Engineer: A phenylalanine on one helix of the target, a Peptidase M15A C-terminal domain-containing protein, has three nanobody side chains gathered around it. That is the site we are discussing.

The target sequence is: MTVSTENFNVESDPKLACTCGKVLCDKRAVKQFFLDMLQLVRIDYGLPMIITSGGRCPYHKDELHRSEPADHQKQLGVDVKITGLVMAMKLMAIGAKYGFNAFGINLKAGFIHMGYRPEIGNKIAAWVY

The starting nanobody, numbered sequentially along its chain, is: EVQLVESGGGLVQAGGSLGLSCSASGLTSSIYLMGWYRQAPGKQREFVARILNGGNTGYADTVKGRFTISRDNAKNTVYLQMNSLKPEDTAVYYCSSLLSSGKLYWGQGTLVTVSS

Backbone model:
């Protein structure tokens, strides 16, 4: 799966695709239009965004418990490395501006989940891990 | 309201060519990019090509060298020239537009059938 924008591509950001290493892994990456939305966030944020997870195949350890595909399996979610709550708050605000509507913050592990769920419209799904 | 209208779909023999166009109207902000996706029966919608406002283009590996995307900024119109068509290119082709506001819009689709 080859997806790219000015600041993101699978070669420089391998975690945009599934890297679980399972034999049946399809190595699915985020969808191109999702990455285009993330590129708008990147432009507005103005600093590097390090992708720690993107697409996930159904055999990914963190997907095995699910009865239905969620953001990562749908290729409409990424985890972005954060240095703390201030960075998470900035990325959430900018993400919401550009159409992201699913956010999960894990301060202990140091990432924010940024997802796109067109089915919930203008509502925001937000959580902490 | 923002509307994207595709045209140019139809039936073509393998090896042939077809041109698609998509016009955007009712815009609430500037266009960041326009693109083309396609969906074959029983499959997921897949990326074909996109063009940024400044002219930078991107293509799916399966269409590189055969398809060309172009844009007329004055008309808010995107074009897809499809050459060397294969039966595997048979799909409904959807125009997309991502506005600078972050709003993503889709057209109704136009059917392309490539006969063997």
């Amino acid at each position: 799966m080859t997806v790219s924008t000015e600041n993101f591509n699978v070669e420089s950001d391998p975690k945009l695709a599934c890297t679980c290493g399972k034999v049946l892994c399809d190595k699915r990456a985020v969808k191109q239009f999702f990455l285009d939305m993330l590129q708008l966030v990147r432009i507005d944020y103005g600093l590097p965004m390090i992708i720690t997870s993107g697409g996930r195949c159904p055999y990914h350890k963190d997907e095995l418990h699910r009865s239905e595909p969620a953001d990562h399996q749908k290729q409409l979610g990424v985890d972005v490395k954060i240095t703390g709550l201030v960075m998470a708050m900035k990325l959430m605000a900018i993400g919401a501006k550009y159409g992201f509507n699913a956010f999960g913050i894990n301060l202990k592990a140091g990432f924010i989940h940024m997802g796109y769920r067109p089915e919930i419209g203008n509502k925001i799904a937000a959580w902490v891990y | 309201e923002v509307q994207l209208v595709e045209s140019g779909g139809g039936l073509v023999q393998a090896g042939g060519s077809l041109g698609l166009s998509c016009s955007a109207s009712g815009l609430t902000s500037s266009i960041y990019l326009m693109g083309w996706y396609r969906q074959a029966p029983g499959k997921q919608r897949e990326f074909v090509a996109r063009i940024l406002n400044g002219g930078n283009t991107g293509y799916a590996d399966t269409v590189k060298g055969r398809f060309t995307i172009s844009r007329d900024n004055a008309k808010n119109t995107v074009y897809l020239q499809m050459n060397s068509l294969k039966p595997e290119d048979t799909a409904v082709y959807y125009c997309s537009s991502l506005l600078s506001s972050g709003k993503l819009y889709w057209g109704q689709g136009t059917l392309v059938t490539v006969s063997s």

Analyst: All structures and binding effects here are computed, and none is an experimental finding. That phenylalanine is the target's Phe33, met by the binder's Tyr37, Leu104 and Trp106. Each mutant is built on the current lead and compared with it.

Engineer: Binder Arg50 forms a salt bridge with target Asp36 and a hydrogen bond to the target's Ser4 backbone. Tell me whether threonine in place of Arg50, with arginine in place of Leu104, affects binding.

Analyst: It seems to: predicted binding weakens sharply, and no reliable pose emerges. Threonine is short and uncharged, while arginine brings charge to a hydrophobic contact, so either could be responsible.

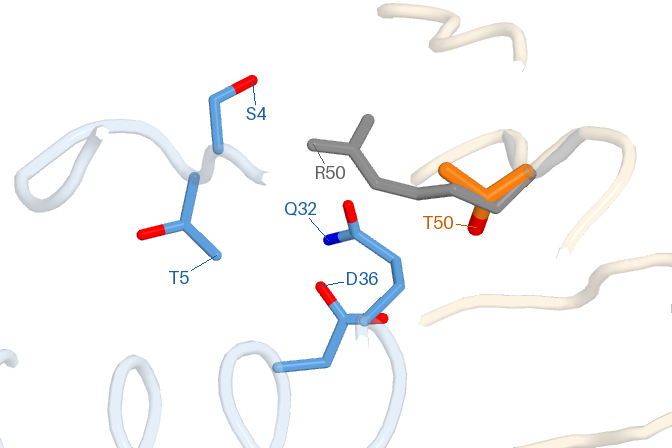
Threonine in place of Arg50, overlaid on the earlier pose near target Ser4 and Asp36, with the old side chain gray, the new orange and target residues blue. Only one of the repeated predictions is pictured each time, with dashes for its possible hydrogen bonds; only those that persist from model to model count as bonds in the text.

Engineer: Binder Tyr32, in CDR1, rests against target Leu40 and Ile43. Consider phenylalanine in place of Tyr32 and glutamate in place of Leu104, the neighbor of target Phe33. Do they raise, lower or preserve binding?

Analyst: They lower it greatly in the prediction, leaving the placement uncertain. Phenylalanine keeps the ring, so I suspect the charge beside target Phe33, though the lost hydroxyl may matter too.

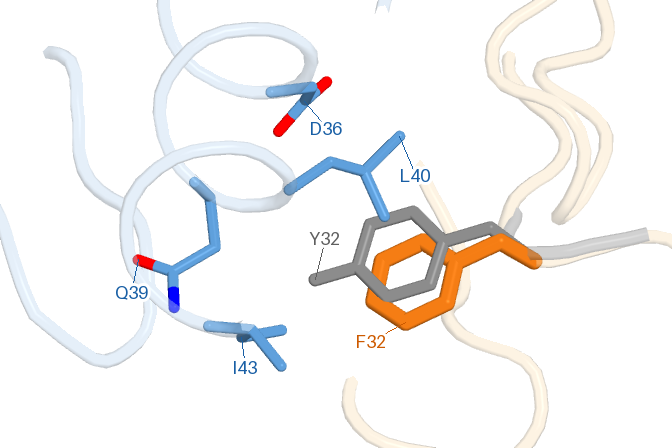
Phenylalanine in place of Tyr32, overlaid on the earlier pose by target Leu40 and Ile43.

Engineer: Binder Leu33 lies against target Asp36. Does asparagine in place of Tyr32, with methionine in place of Leu33, give the target a stronger partner?

Analyst: No, a far weaker one is predicted, with no settled pose. Asparagine probably cannot cover the target's Leu40 and Ile43 as a ring does.

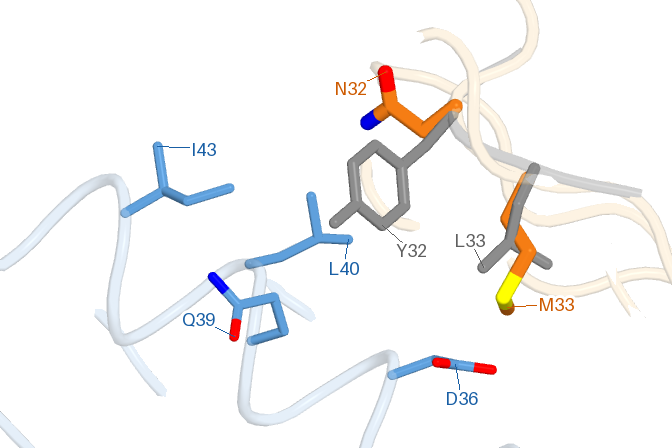
Asparagine and methionine in place of Tyr32 and Leu33, overlaid on the earlier pose by target Asp36 and Leu40.

Engineer: Is asparagine in place of Tyr32, with threonine in place of Leu104, an improvement or a regression?

Analyst: A large predicted regression, without a dependable pose. Both changes put small polar groups against hydrophobic target surface, plausibly loosening two contacts together.

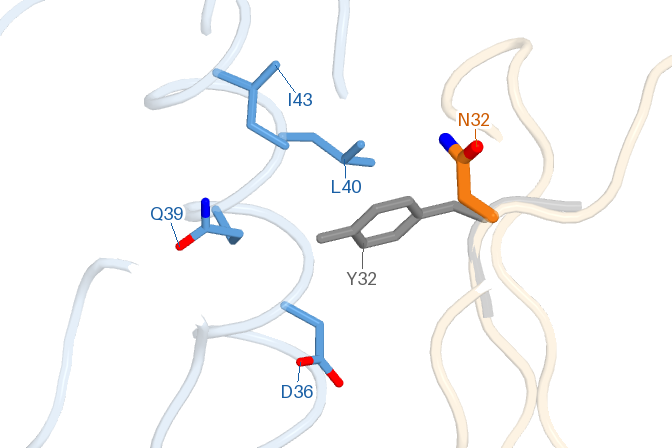
Asparagine in place of Tyr32, overlaid on the earlier pose by target Leu40 and Ile43.

Engineer: In CDR3, binder Ser101 grazes target Lys97 and Tyr98, and Gly102 grazes target Leu40 and Tyr98. Tell me whether phenylalanine in place of Ser101 and valine in place of Gly102 affect binding.

Analyst: They seem to: computed binding falls steeply, and the pose is unresolved. The added bulk may not fit, or the loop may need glycine's backbone freedom.

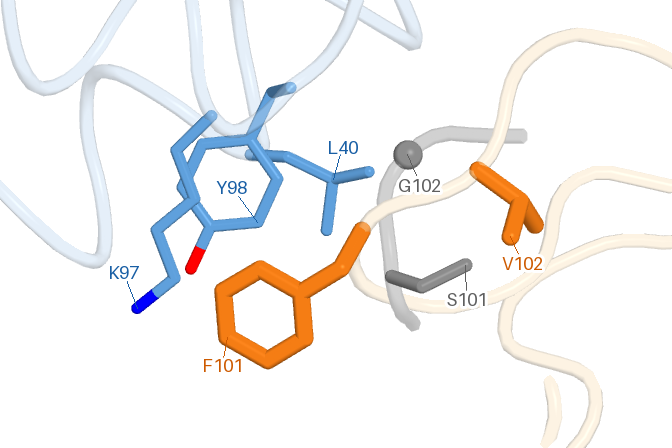
Phenylalanine and valine in place of Ser101 and Gly102, overlaid on the earlier pose by target Lys97 and Tyr98.

Engineer: Binder Ser100 just brushes target Tyr98. Consider aspartate in place of Ser100 and threonine in place of Ser101. Which way does binding go?

Analyst: Up, in the prediction, and this mutant becomes the current lead. Asp100 still brushes target Tyr98, and Thr101 brushes target Lys97 and Tyr98. These unchanged contacts don't explain the gain, and neither change can claim it alone.

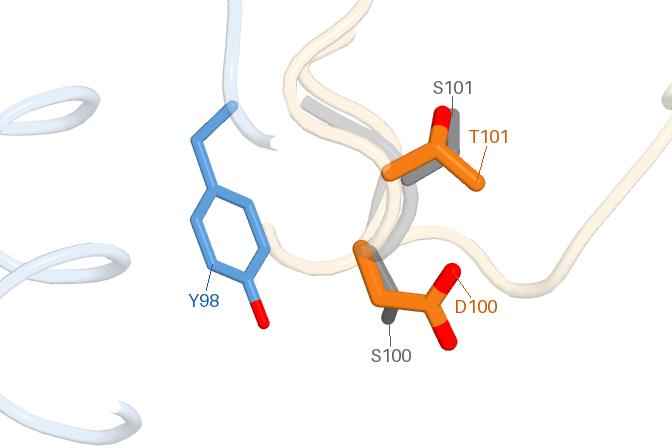
Aspartate and threonine in place of Ser100 and Ser101, beside target Tyr98.

Engineer: Binder Gly102 now also skims target Met37. Does serine in place of Tyr32, with arginine in place of Gly102, make a stronger partner?

Analyst: No, a much weaker one is expected, with no clear docking. Serine likely uncovers target Leu40 and Ile43, while arginine may crowd the space by target Tyr98.

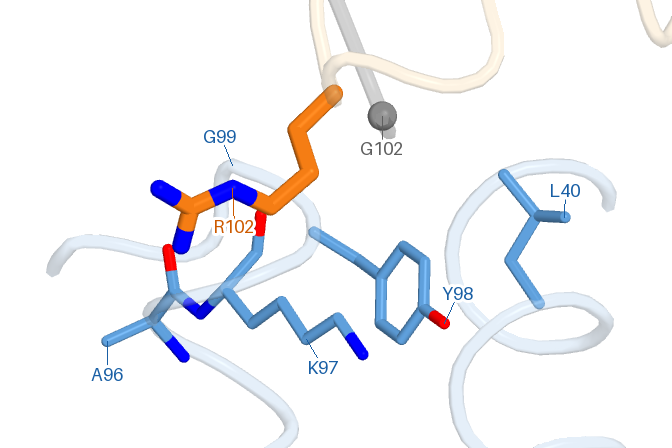
Arginine in place of Gly102, overlaid on the earlier pose near target Leu40, Lys97 and Tyr98.

Engineer: Take glutamate in place of Leu33, which touches target Asp36, again with arginine in place of Gly102. Improvement or regression?

Analyst: A severe predicted regression, with no trustworthy pose. Glutamate could repel that aspartate, but the arginine is a suspect too.

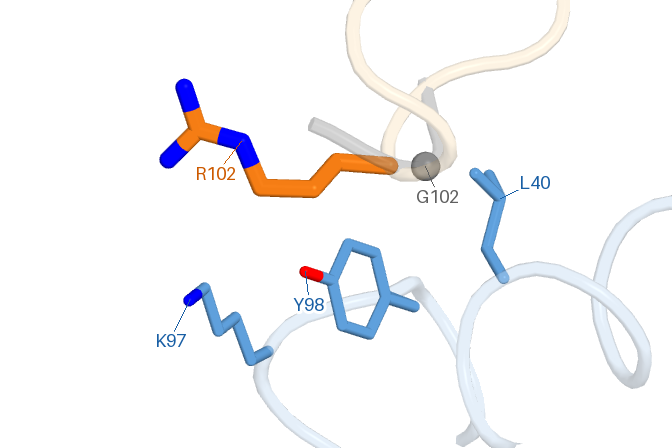
Arginine in place of Gly102, overlaid on the earlier pose beside target Leu40 and Tyr98.

Engineer: Binder Arg50 holds target Asp36 and Ser4, while Asp100 grazes target Tyr98. Tell me whether lysine in place of Arg50 and methionine in place of Asp100 affect binding.

Analyst: They seem to: predicted binding improves, so both join Thr101 in the current lead. Lys50 keeps the salt bridge and the backbone hydrogen bond, suggesting that a long, positive side chain is what counts. Met100 lightly touches target Leu40 as well as Tyr98, and may suit that hydrophobic surface better than aspartate. The two contributions can't be separated.

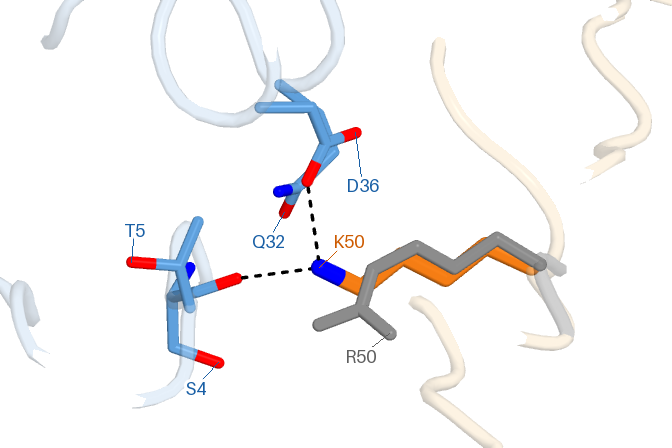
Lysine in place of Arg50, near target Ser4, Thr5, Gln32 and Asp36.

Engineer: Consider threonine in place of Tyr32 and methionine in place of Leu33, at the CDR1 contacts with target Leu40, Ile43 and Asp36. Is binding raised, lowered or preserved?

Analyst: Lowered substantially in the model, with no convincing pose. Threonine offers little packing surface, and flexible methionine may not reproduce leucine's fit.

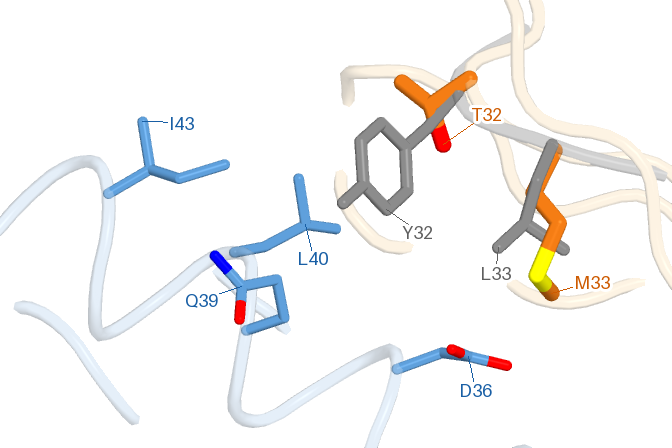
Threonine and methionine in place of Tyr32 and Leu33, overlaid on the earlier pose by target Asp36, Leu40 and Ile43.

Engineer: Binder Leu98 nestles against target Asp36, Met37 and Leu40, and Leu99 skims that same Leu40. Does tyrosine in place of Leu98, with glycine in place of Leu99, give a stronger partner?

Analyst: No, a far weaker one by prediction, and its position is uncertain. Tyrosine may fit the leucine's space poorly, and glycine could slacken the loop.

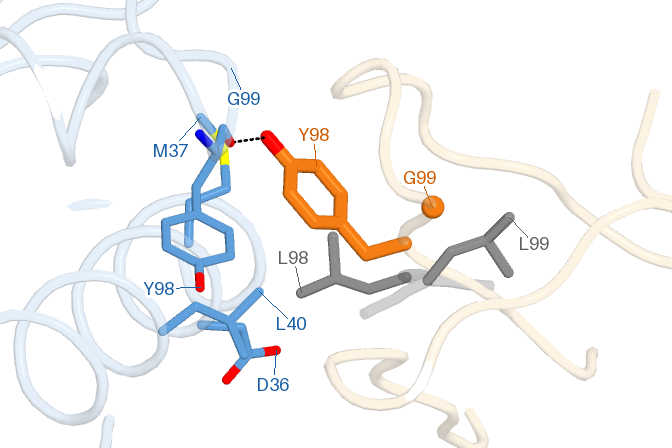
Tyrosine and glycine in place of Leu98 and Leu99, near target Asp36, Met37 and Leu40.

Engineer: Binder Leu33 and Lys50 both meet target Asp36. Is arginine in place of Leu33, with histidine in place of Lys50, an improvement or a regression?

Analyst: A large computed regression, with no firm pose. Histidine is shorter and mostly neutral, so the salt bridge is probably lost, and a positive charge at position 33 apparently doesn't make up for it.

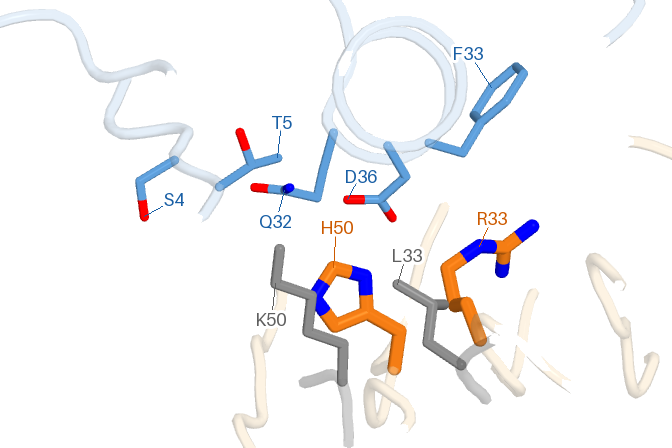
Arginine and histidine in place of Leu33 and Lys50, near target Ser4 and Asp36.

Engineer: Tell me whether phenylalanine in place of Leu33, by target Asp36, and serine in place of Gly102, by target Tyr98, affect binding.

Analyst: They seem to: predicted binding drops heavily, and the pose is doubtful. Both add bulk, so crowding is possible at either position.

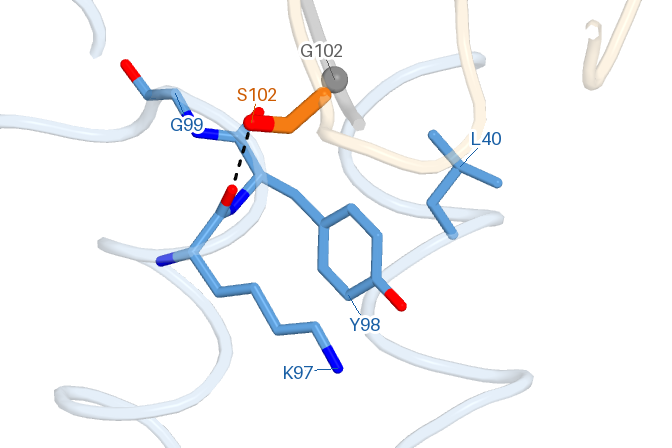
Serine in place of Gly102, near target Leu40, Lys97 and Tyr98.

Engineer: Consider lysine in place of Tyr32 and glutamine in place of Leu99, two residues that touch target Leu40. What happens to binding?

Analyst: It is predicted to fall a long way, with no reliable arrangement. Charged and polar groups are likely poor company for that leucine.

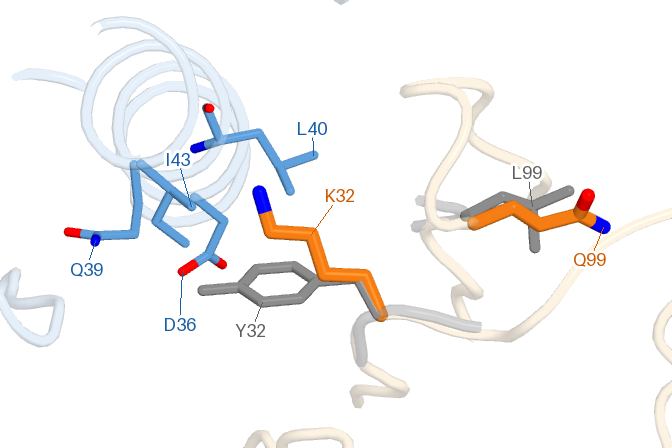
Lysine and glutamine in place of Tyr32 and Leu99, overlaid on the earlier pose by target Leu40 and Ile43.

Engineer: Binder Thr101 brushes target Lys97 and Tyr98. Does leucine in place of Thr101, with alanine in place of Tyr32, make a stronger partner?

Analyst: No, the model gives a much weaker one and cannot place it securely. Losing the ring over target Leu40 and Ile43 could be enough, so this says little about the leucine.

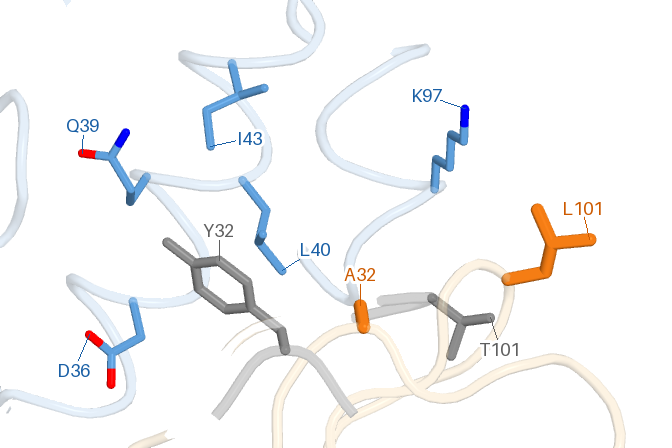
Alanine and leucine in place of Tyr32 and Thr101, near target Leu40, Ile43 and Lys97.

Engineer: Pair phenylalanine in place of Tyr32 with serine in place of Gly102, both next to target Leu40. Improvement or regression?

Analyst: A large predicted regression, again without a clear pose. Such small changes suggest that the tyrosine's hydroxyl, the glycine or both matter. That also makes the earlier glutamate at position 104 harder to blame alone.

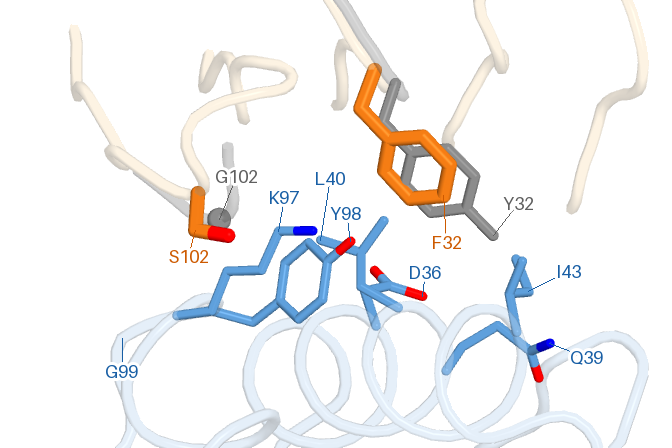
Phenylalanine and serine in place of Tyr32 and Gly102, near target Leu40, Ile43 and Tyr98.

Engineer: Binder Tyr59 has no lasting target contact, whereas Leu98 meets target Asp36, Met37 and Leu40. Tell me whether tryptophan in place of Tyr59 and valine in place of Leu98 affect binding.

Analyst: They seem to: predicted binding weakens greatly, and the pose is undetermined. Shorter valine may fall short of the helix, though an indirect effect of tryptophan remains possible.

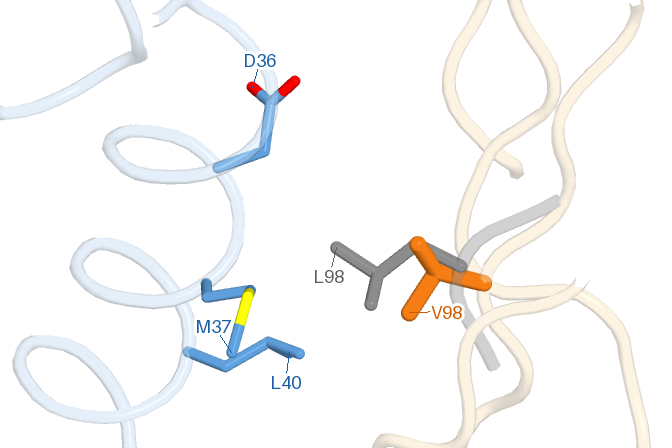
Valine in place of Leu98, overlaid on the earlier pose by target Asp36, Met37 and Leu40.

Engineer: Which design comes out best?

Analyst: The one carrying Lys50, Met100 and Thr101. It is predicted to bind far better than the starting nanobody, with a confidently modelled interface.

Its sequence is: EVQLVESGGGLVQAGGSLGLSCSASGLTSSIYLMGWYRQAPGKQREFVAKILNGGNTGYADTVKGRFTISRDNAKNTVYLQMNSLKPEDTAVYYCSSLLMTGKLYWGQGTLVTVSS

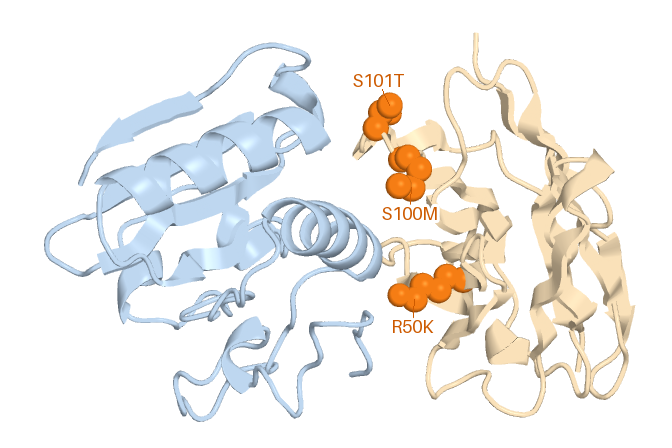
The final complex, with the target pale blue, the binder pale orange and side chains that differ from the start as orange spheres.

Engineer: So what does this target want from a binder?

Analyst: The predictions favor hydrophobic cover along its helix, plus a long, positive side chain at binder position 50 to reach target Asp36 and the Ser4 backbone. The binder's Tyr32 covers target Leu40 and Ile43, its Leu33 meets Asp36, and its Leu98 fits against Asp36, Met37 and Leu40. Binder Tyr37, Leu104 and Trp106 surround target Phe33, with Tyr37 also hydrogen bonding to its backbone. Elsewhere in the framework, Phe47 rests on target Gln32, while Gln44 and Asp61 hydrogen bond to target Lys31 and Thr2.

The room for change appears at the lightly touching binder positions 100 and 101, where the best design has methionine and threonine. The predictions disfavor shrinking or charging the hydrophobic contacts, losing the positive charge at 50, and replacing Tyr32, Leu33, Leu98, Gly102 or Leu104. Every mutant carries two changes, though, so the case against any single one remains an inference.